# Recognition of Ribosomal Protein bL12 by a Helical Minibinder

The target was large ribosomal subunit protein bL12, a component of the bacterial ribosomal stalk that helps recruit translation factors. The site lay across its helices and an adjoining loop, where nonpolar side chains sit among charged ones.

Target sequence: MSKIDSIIEMIEGLNVLELVELKKKMEEKWGVTAAAPVMAMGAAMPVAAAGDGAAAAAPVEEKTEFDVILKEAGPNKIQVIKVVRELTSLGLKEAKDLVEGAPKPVREGVSKEEAEAAKAKLTEAGAVVEIK

Starting sequence of the 77-residue binder: SSEIEEDFELLELNLSSMIKEEGEYSPEYYIANYQNSINMIDELIKKTEDPDLLRRLKILRAEYERELEKQKAKANQ

The two are predicted to dock like this:
């Protein structure tokens, strides 16, 4: 049995997220993105004066990631729980606990489009939802 | 199908939870949630082809109706 066969067997046991991470790490380590940074041989020194307070007043970037907060489940708690399970991949009991523990985040760090879609589904189920 | 069984399990869990937290919300909240749950059970009964699951759904529906009647009695004082 070769090393290749053992690796294939281990890979077959991984879920989709683990496979994506494995591919990403292999690409980083083995130079698949082998664009070496262009070395500016004469620009060796970062400006040391940038350390003091300069970034503290940096404008807040326009929001590109949003959080979907379930504020209340409303009168149709079961439908809200089903939607939460679809949005979060949680089990039935975990999704129920999340909804019963409202207000809680349902999605974090998603695009505006994703946040609005999630809010629409939850609101259709009767929930009170906020995007932050 | 497995969706109906998952919905059945959720309905059982919800009933248990609402009984445990009884008194934390207004009777109108419980009435609304129990009625919506009964409506969902009625929809599952229409979809269910498995006679054993159908029987279990009807039993669960009766349990929900019992709790609904308790809350209606509280609302009437």
């Amino acid at each position: 049995m070769s090393k290749i066969d053992s690796i294939i067997e281990m890979i077959e046991g991984l879920n989709v997220l683990e496979l994506v991470e494995l591919k990403k790490k292999m690409e980083e380590k083995w130079g698949v993105t082998a664009a070496a940074p262009v070395m500016a041989m004469g620009a060796a020194m970062p400006v040391a004066a940038a350390g003091d307070g300069a970034a503290a007043a940096a404008p807040v970037e326009e929001k590109t990631e949003f959080d979907v907060i379930l504020k209340e489940a409303g009168p149709n708690k079961i439908q809200v729980i089903k939607v939460v399970r679809e949005l979060t991949s949680l089990g039935l009991k975990e999704a129920k606990d999340l909804v019963e523990g409202a207000p809680k985040p349902v999605r974090e760090g998603v695009s505006k489009e994703e946040a609005e879609a999630a809010k629409a589904k939850l609101t259709e189920a009767g929930a009170v939802v906020e995007i932050k | 199908s497995s969706e109906i069984e998952e919905d059945f399990e959720l309905l059982e869990l919800n009933l248990s939870s609402m009984i445990k937290e009884e008194g934390e919300y207004s009777p109108e909240y419980y009435i609304a949630n129990y009625q919506n749950s009964i409506n969902m059970i009625d929809e599952l009964i229409k979809k269910t082809e498995d006679p054993d699951l159908l029987r279990r759904l009807k039993i669960l529906r009766a349990e929900y109706e019992r709790e609904l009647e308790k809350q209606k009695a509280k609302a009437n004082q």

At the outset, the binder's first helix covered target Ile78, Ile81 and Leu92 and met several lysines, while its second helix reached target Pro75. All structures and binding effects described here came from a structure prediction model, not from experiments. Each mutant was made from, and compared with, the best design so far, called the incumbent.

## 1. Ser17 to Glu

Predicted affinity fell when binder Ser17, in helix 1, became Glu. The serine had hydrogen-bonded to target Lys96 and Glu100. Glutamate formed salt bridges with target Lys77 and Lys96 but approached the like charge of Glu100, and binder Asn14 and Glu21 lost their bonds to Lys77. These costs probably outweighed the new pairings.

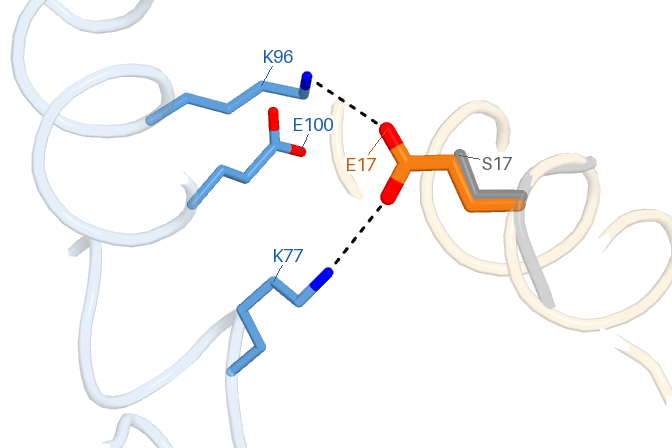
Ser17 to Glu near Lys77, Lys96 and Glu100, with the old binder laid onto the new pose (old side chain gray, new orange, target blue). Each close-up shows one of several predicted models, with close polar atoms joined by dashes; some don't hold up in repeat predictions, and the text doesn't count them.

## 2. Leu10 to Phe

Changing binder Leu10 to Phe was predicted to be severely damaging. This helix 1 leucine had rested against target Ile78 and Ile81. The mutant could not be placed reliably, so a poor fit of the larger ring is only an inference.

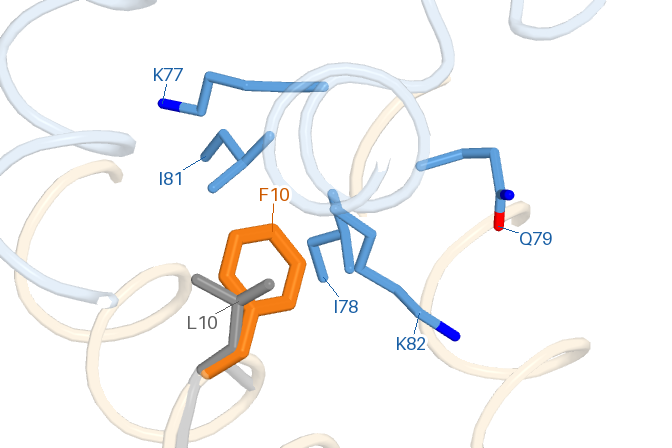
Leu10 to Phe, laid onto the earlier pose, near target Ile78, Ile81 and Lys82.

## 3. Glu9 to Met

The Glu9 to Met mutant underperformed in silico. Glutamate had lain against target Leu92, which methionine, though more hydrophobic, only grazed. Binder Tyr29 gained loop contacts, but helix 1 lost polar links to target Lys77 and Lys96.

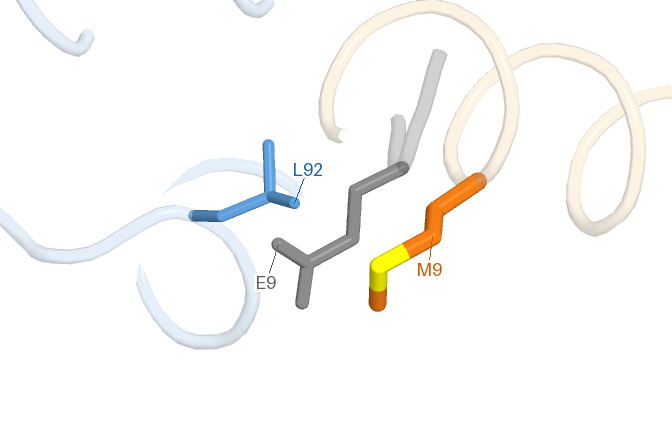
Glu9 to Met beside target Leu92.

## 4. Asn33 to Thr

Mutating binder Asn33 to Thr, in helix 2, gave lower predicted affinity. Asparagine had touched target Pro75 and hydrogen-bonded to the backbone of Lys77. Threonine may be too short for that bond, although no dependable pose emerged to check this.

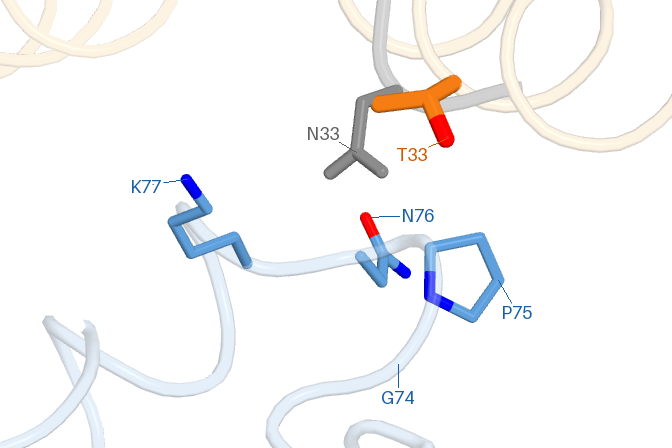
Asn33 to Thr near target Pro75, Asn76 and Lys77.

## 5. Leu13 to Trp and Lys72 to Arg

The mutant combining Leu13 to Trp with Lys72 to Arg outperformed the incumbent in silico and replaced it. In helix 1, leucine had contacted target Lys93 and Lys96. Tryptophan spread across target Lys77, Ile81, Lys96 and Glu100 and hydrogen-bonded to Glu100, as suits a broad ring bearing an NH group. Binder position 72, in helix 3, made no lasting contact before or after. The contacts point to tryptophan, but the mutations were not separated.

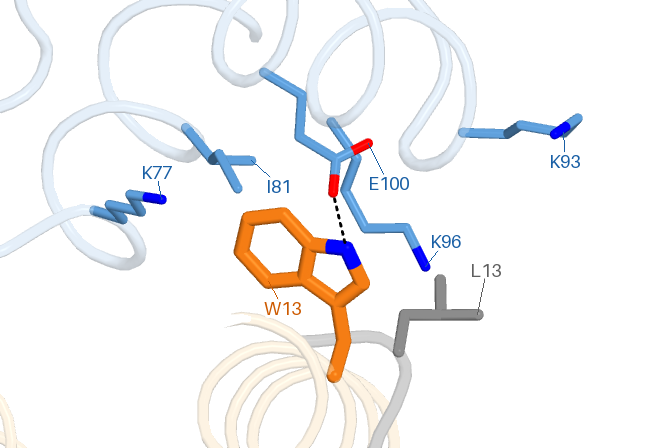
Leu13 to Trp among target Lys77, Ile81, Lys93, Lys96 and Glu100.

## 6. Pro51 to Glu

Pro51 to Glu was predicted to be tolerated, with no clear gain, and was not kept. Neither residue engaged the target steadily from this position in binder helix 3.

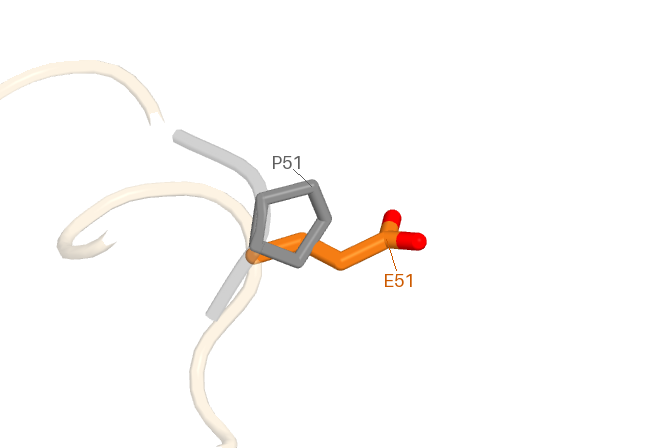
Pro51 to Glu, with no target residue close enough to draw.

## 7. Glu24 to Lys

Predicted affinity was about the same after binder Glu24 became Lys, and the incumbent stayed. This loop position had no steady partner on the target with either charge.

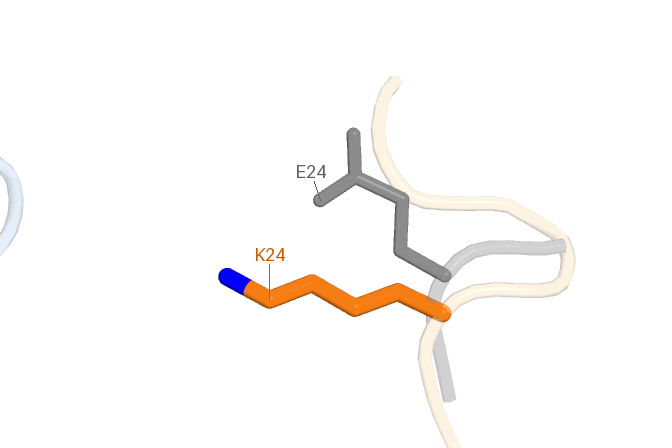
Glu24 to Lys, with no target residue within drawing range.

## 8. Leu10 to Val and Asn14 to Gln

Together, Leu10 to Val and Asn14 to Gln made predicted affinity fall steeply. In the incumbent, Leu10 nestled among target Ile78, Ile81, Leu92 and Lys96, and Asn14 touched Ile78. Valine may have underfilled that space, but the mutant had no trustworthy pose, and either mutation could have contributed.

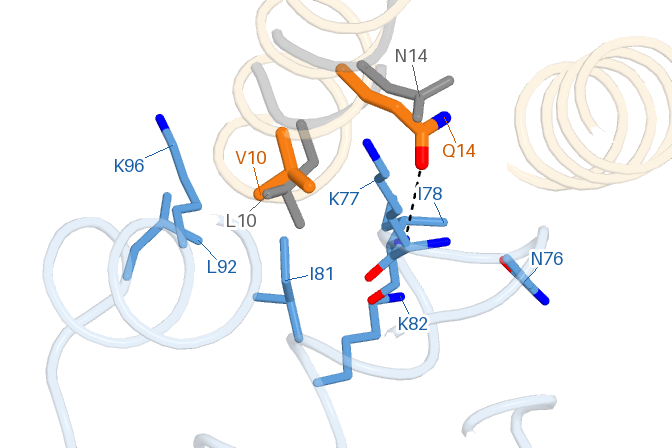
Leu10 to Val and Asn14 to Gln near target Ile78, Ile81, Leu92 and Lys96.

## 9. Asn33 to Trp

Asn33 to Trp was inferior by the score. The asparagine's hydrogen bond now went to the backbone of target Pro75. Tryptophan touched Pro75 and Asn76 but gave up that bond, while binder Met18 and Tyr29 also lost contacts. Bulk apparently could not replace a well-placed amide.

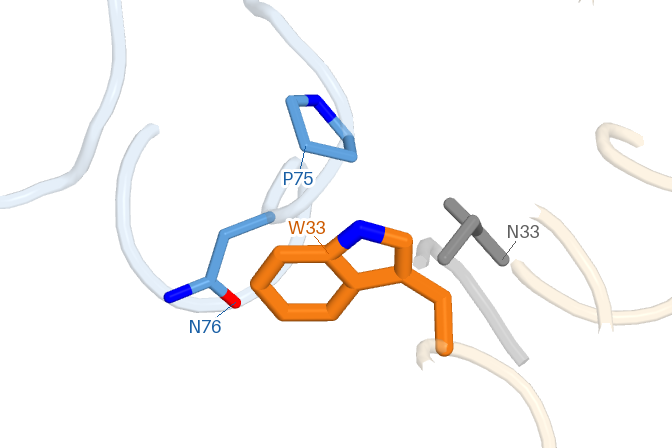
Asn33 to Trp beside target Pro75 and Asn76.

## 10. Leu11 to Arg and Ala32 to Gly

With Leu11 to Arg and Ala32 to Gly, the binder greatly underperformed in silico. Leucine had met target Ile78, and alanine target Pro75. The new pose was uncertain. A charge beside a nonpolar patch and a helix-loosening glycine are both plausible causes.

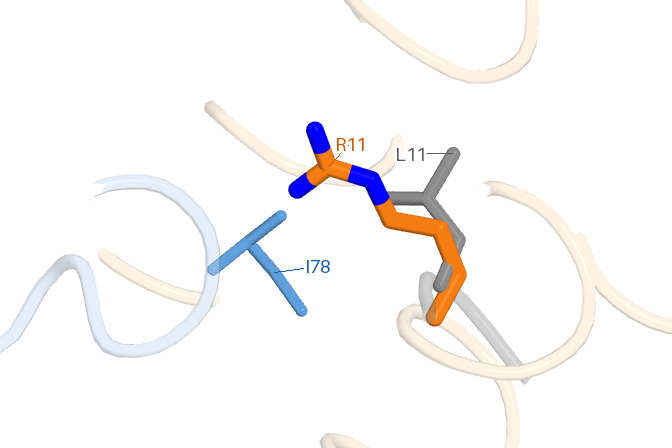
Leu11 to Arg beside target Ile78.

## 11. Trp13 to Asp and Asn33 to Ile

Predicted affinity was far lower for Trp13 to Asp paired with Asn33 to Ile. The pair removed both the ring spanning target Lys77, Ile81, Lys96 and Glu100 and the amide bonded to target Pro75. Aspartate might also repel Glu100, though no reliable placement was found.

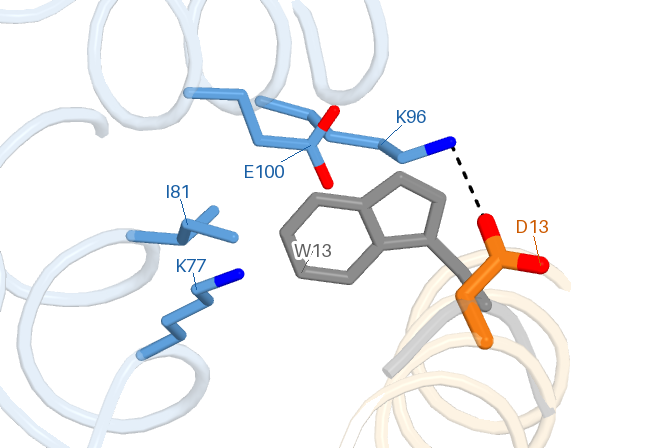
Trp13 to Asp among target Lys77, Ile81, Lys96 and Glu100.

## 12. Asp7 to Gln

Asp7 to Gln, in binder helix 1, was predicted to be damaging. A salt bridge with target Lys82 gave way to a hydrogen bond and packing, and binder Glu9 lost its bridge to target Lys96. A neutral amide seemed a poorer match for this positive surface.

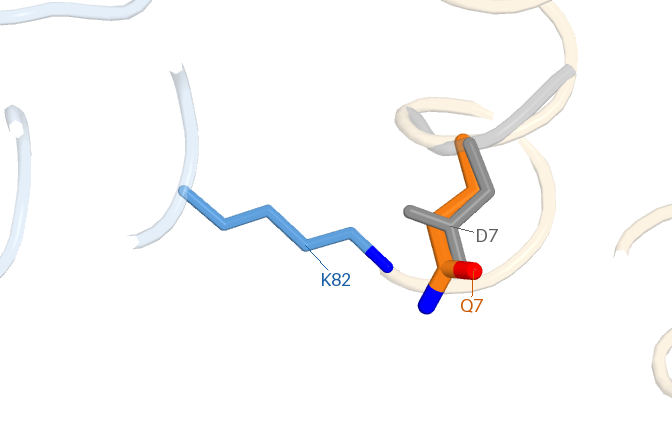
Asp7 to Gln beside target Lys82.

## 13. Met40 to Asp

Changing binder Met40 to Asp lowered predicted affinity. Methionine had reached from helix 2 to target Ile78, whereas the short, charged aspartate held no steady contact. A new hydrogen bond from binder Ser17 to target Lys77 evidently did not compensate.

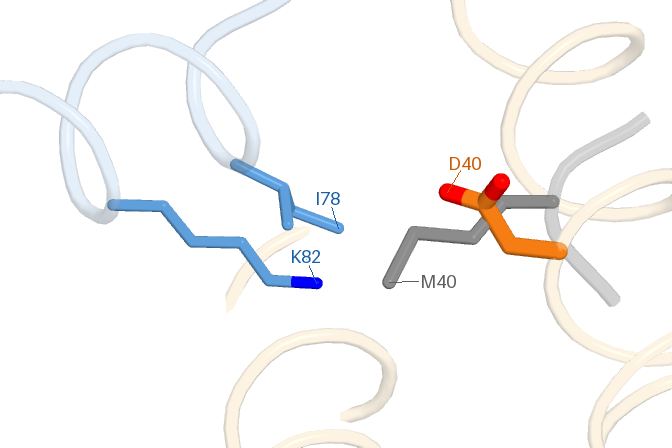
Met40 to Asp near target Ile78 and Lys82.

## 14. Asn33 to Ile

Alone, Asn33 to Ile underperformed in silico. Isoleucine still touched target Pro75 but could not bond to its backbone, and binder Met18, Tyr29 and Ala32 lost contacts. The decline was smaller than in mutant 11, implying that Trp13 to Asp had added harm there.

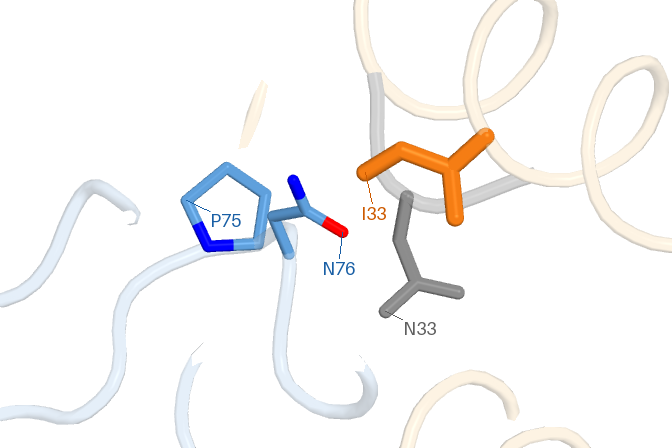
Asn33 to Ile beside target Pro75 and Asn76.

## 15. Tyr29 to Ile

Predicted affinity rose with Tyr29 to Ile, in helix 2, and this mutant became the incumbent. Tyrosine had touched target Gly74 and Pro75 and bonded to the Gly74 backbone; isoleucine kept only the Pro75 contact. Elsewhere, binder Glu9, Trp13 and Ser17 gained packing against target Leu92, Val99 and Lys77, respectively, while binder Leu10, Ala32 and Asn33 lost some. The binder may have seated better overall, but these trades do not clearly explain the gain.

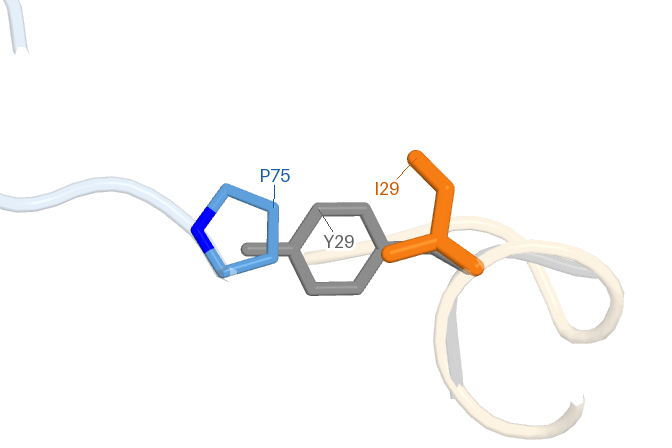
Tyr29 to Ile beside target Pro75, with the old binder laid onto the new pose.

## 16. Trp13 to Phe and Asn14 to Phe

The mutant carrying Trp13 to Phe and Asn14 to Phe was far inferior by the score. Phe13 still met target Ile81, Lys96 and Glu100 but lost Lys77, Val99 and the hydrogen bond. Phe14 touched target Lys77 as well as Ile78, perhaps displacing binder Ser17 and Met18, which both lost that lysine. The two effects could not be separated.

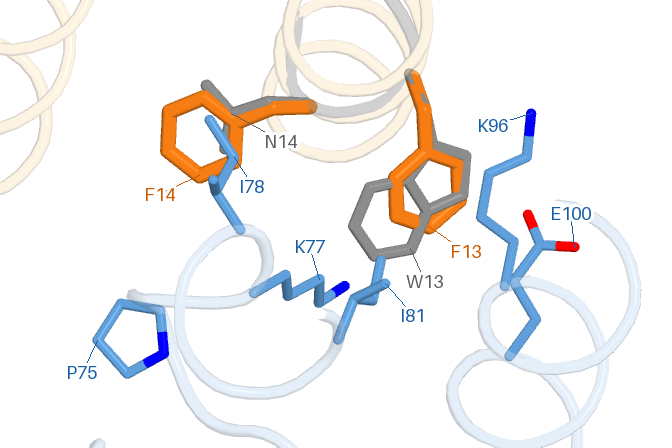
Trp13 to Phe and Asn14 to Phe near target Lys77, Ile78, Ile81 and Glu100, with the old binder laid onto the new pose.

## 17. Trp13 to Met and Asn14 to Asp

Predicted affinity fell sharply with Trp13 to Met and Asn14 to Asp. The pose shifted, and methionine reached only target Lys93 and Lys96. Asp14 kept its contact with target Ile78 and paired with Lys77, but sat near Glu100. Lost ring coverage and charge repulsion may both have mattered.

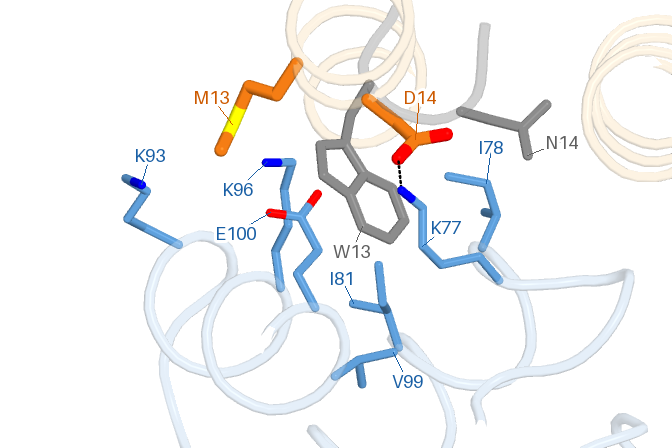
Trp13 to Met and Asn14 to Asp near target Lys77, Ile78, Lys93, Lys96 and Glu100.

## 18. Glu24 to Lys

Made in the incumbent carrying Ile29, Glu24 to Lys was superior by the score and was kept. Glutamate had lacked a steady partner, whereas lysine formed a salt bridge with Glu72 on a target strand. The same mutation had been neutral in mutant 7, so Tyr29 to Ile probably allowed this pairing.

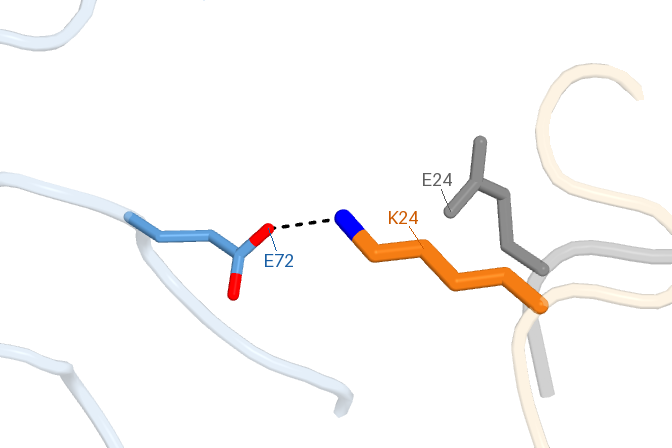
Glu24 to Lys beside target Glu72.

## 19. Glu21 to Arg and Asn33 to Ile

Combining Glu21 to Arg with Asn33 to Ile was predicted to be highly damaging. Glutamate, in helix 1, had paired with target Lys77. Arginine bridged to target Glu100 instead but put positive charge beside that lysine, while isoleucine again forfeited the backbone bond to target Pro75. Both changes may have contributed.

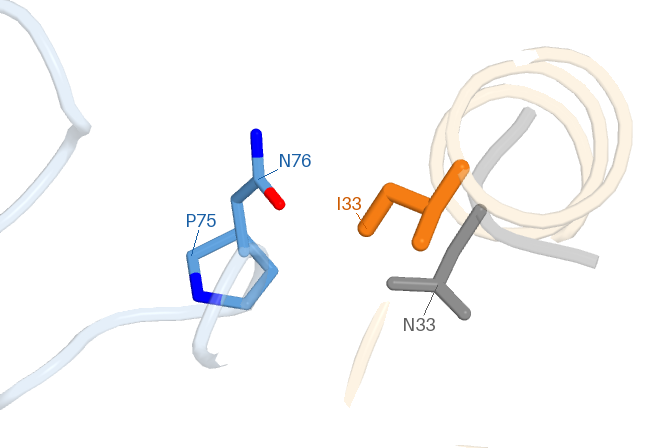
Asn33 to Ile near target Pro75 and Asn76.

## What the target wants from a binder

The best design was mutant 18, carrying Leu13 to Trp, Glu24 to Lys, Tyr29 to Ile and Lys72 to Arg. It far outperformed the starting design in silico, with a confidently predicted interface.

Final sequence: SSEIEEDFELLEWNLSSMIKEEGKYSPEIYIANYQNSINMIDELIKKTEDPDLLRRLKILRAEYERELEKQRAKANQ

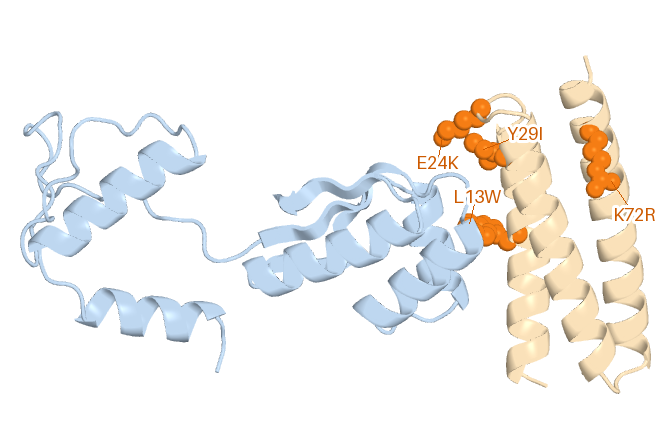
The final complex, with the target pale blue, the binder pale orange and the mutated side chains as orange spheres.

The predictions favored a nonpolar center, with binder Leu10, Leu11 and Met40 around target Ile78, and Trp13 supplying both a broad ring and a hydrogen bond to target Glu100. At target Pro75, they preferred isoleucine to tyrosine at binder position 29, and a backbone-bonding asparagine at 33.

Around the rim, the favored design matched charges: binder Glu6, Glu9 and Glu21 met target Arg85, Lys96 and Lys77, and binder Lys24 met target Glu72 once Ile29 was present. Aspartate was also preferred to glutamine at binder position 7, although its salt bridge was absent from the final interface.

On the binder, the predictions argued against enlarging Leu10, replacing Asn33, putting an acid at position 40, or bringing one close to target Glu100. Replacements of binder Leu11, Trp13, Asn14, Glu21 and Ala32 also fared poorly, but only in double mutants, so their individual costs remain less certain.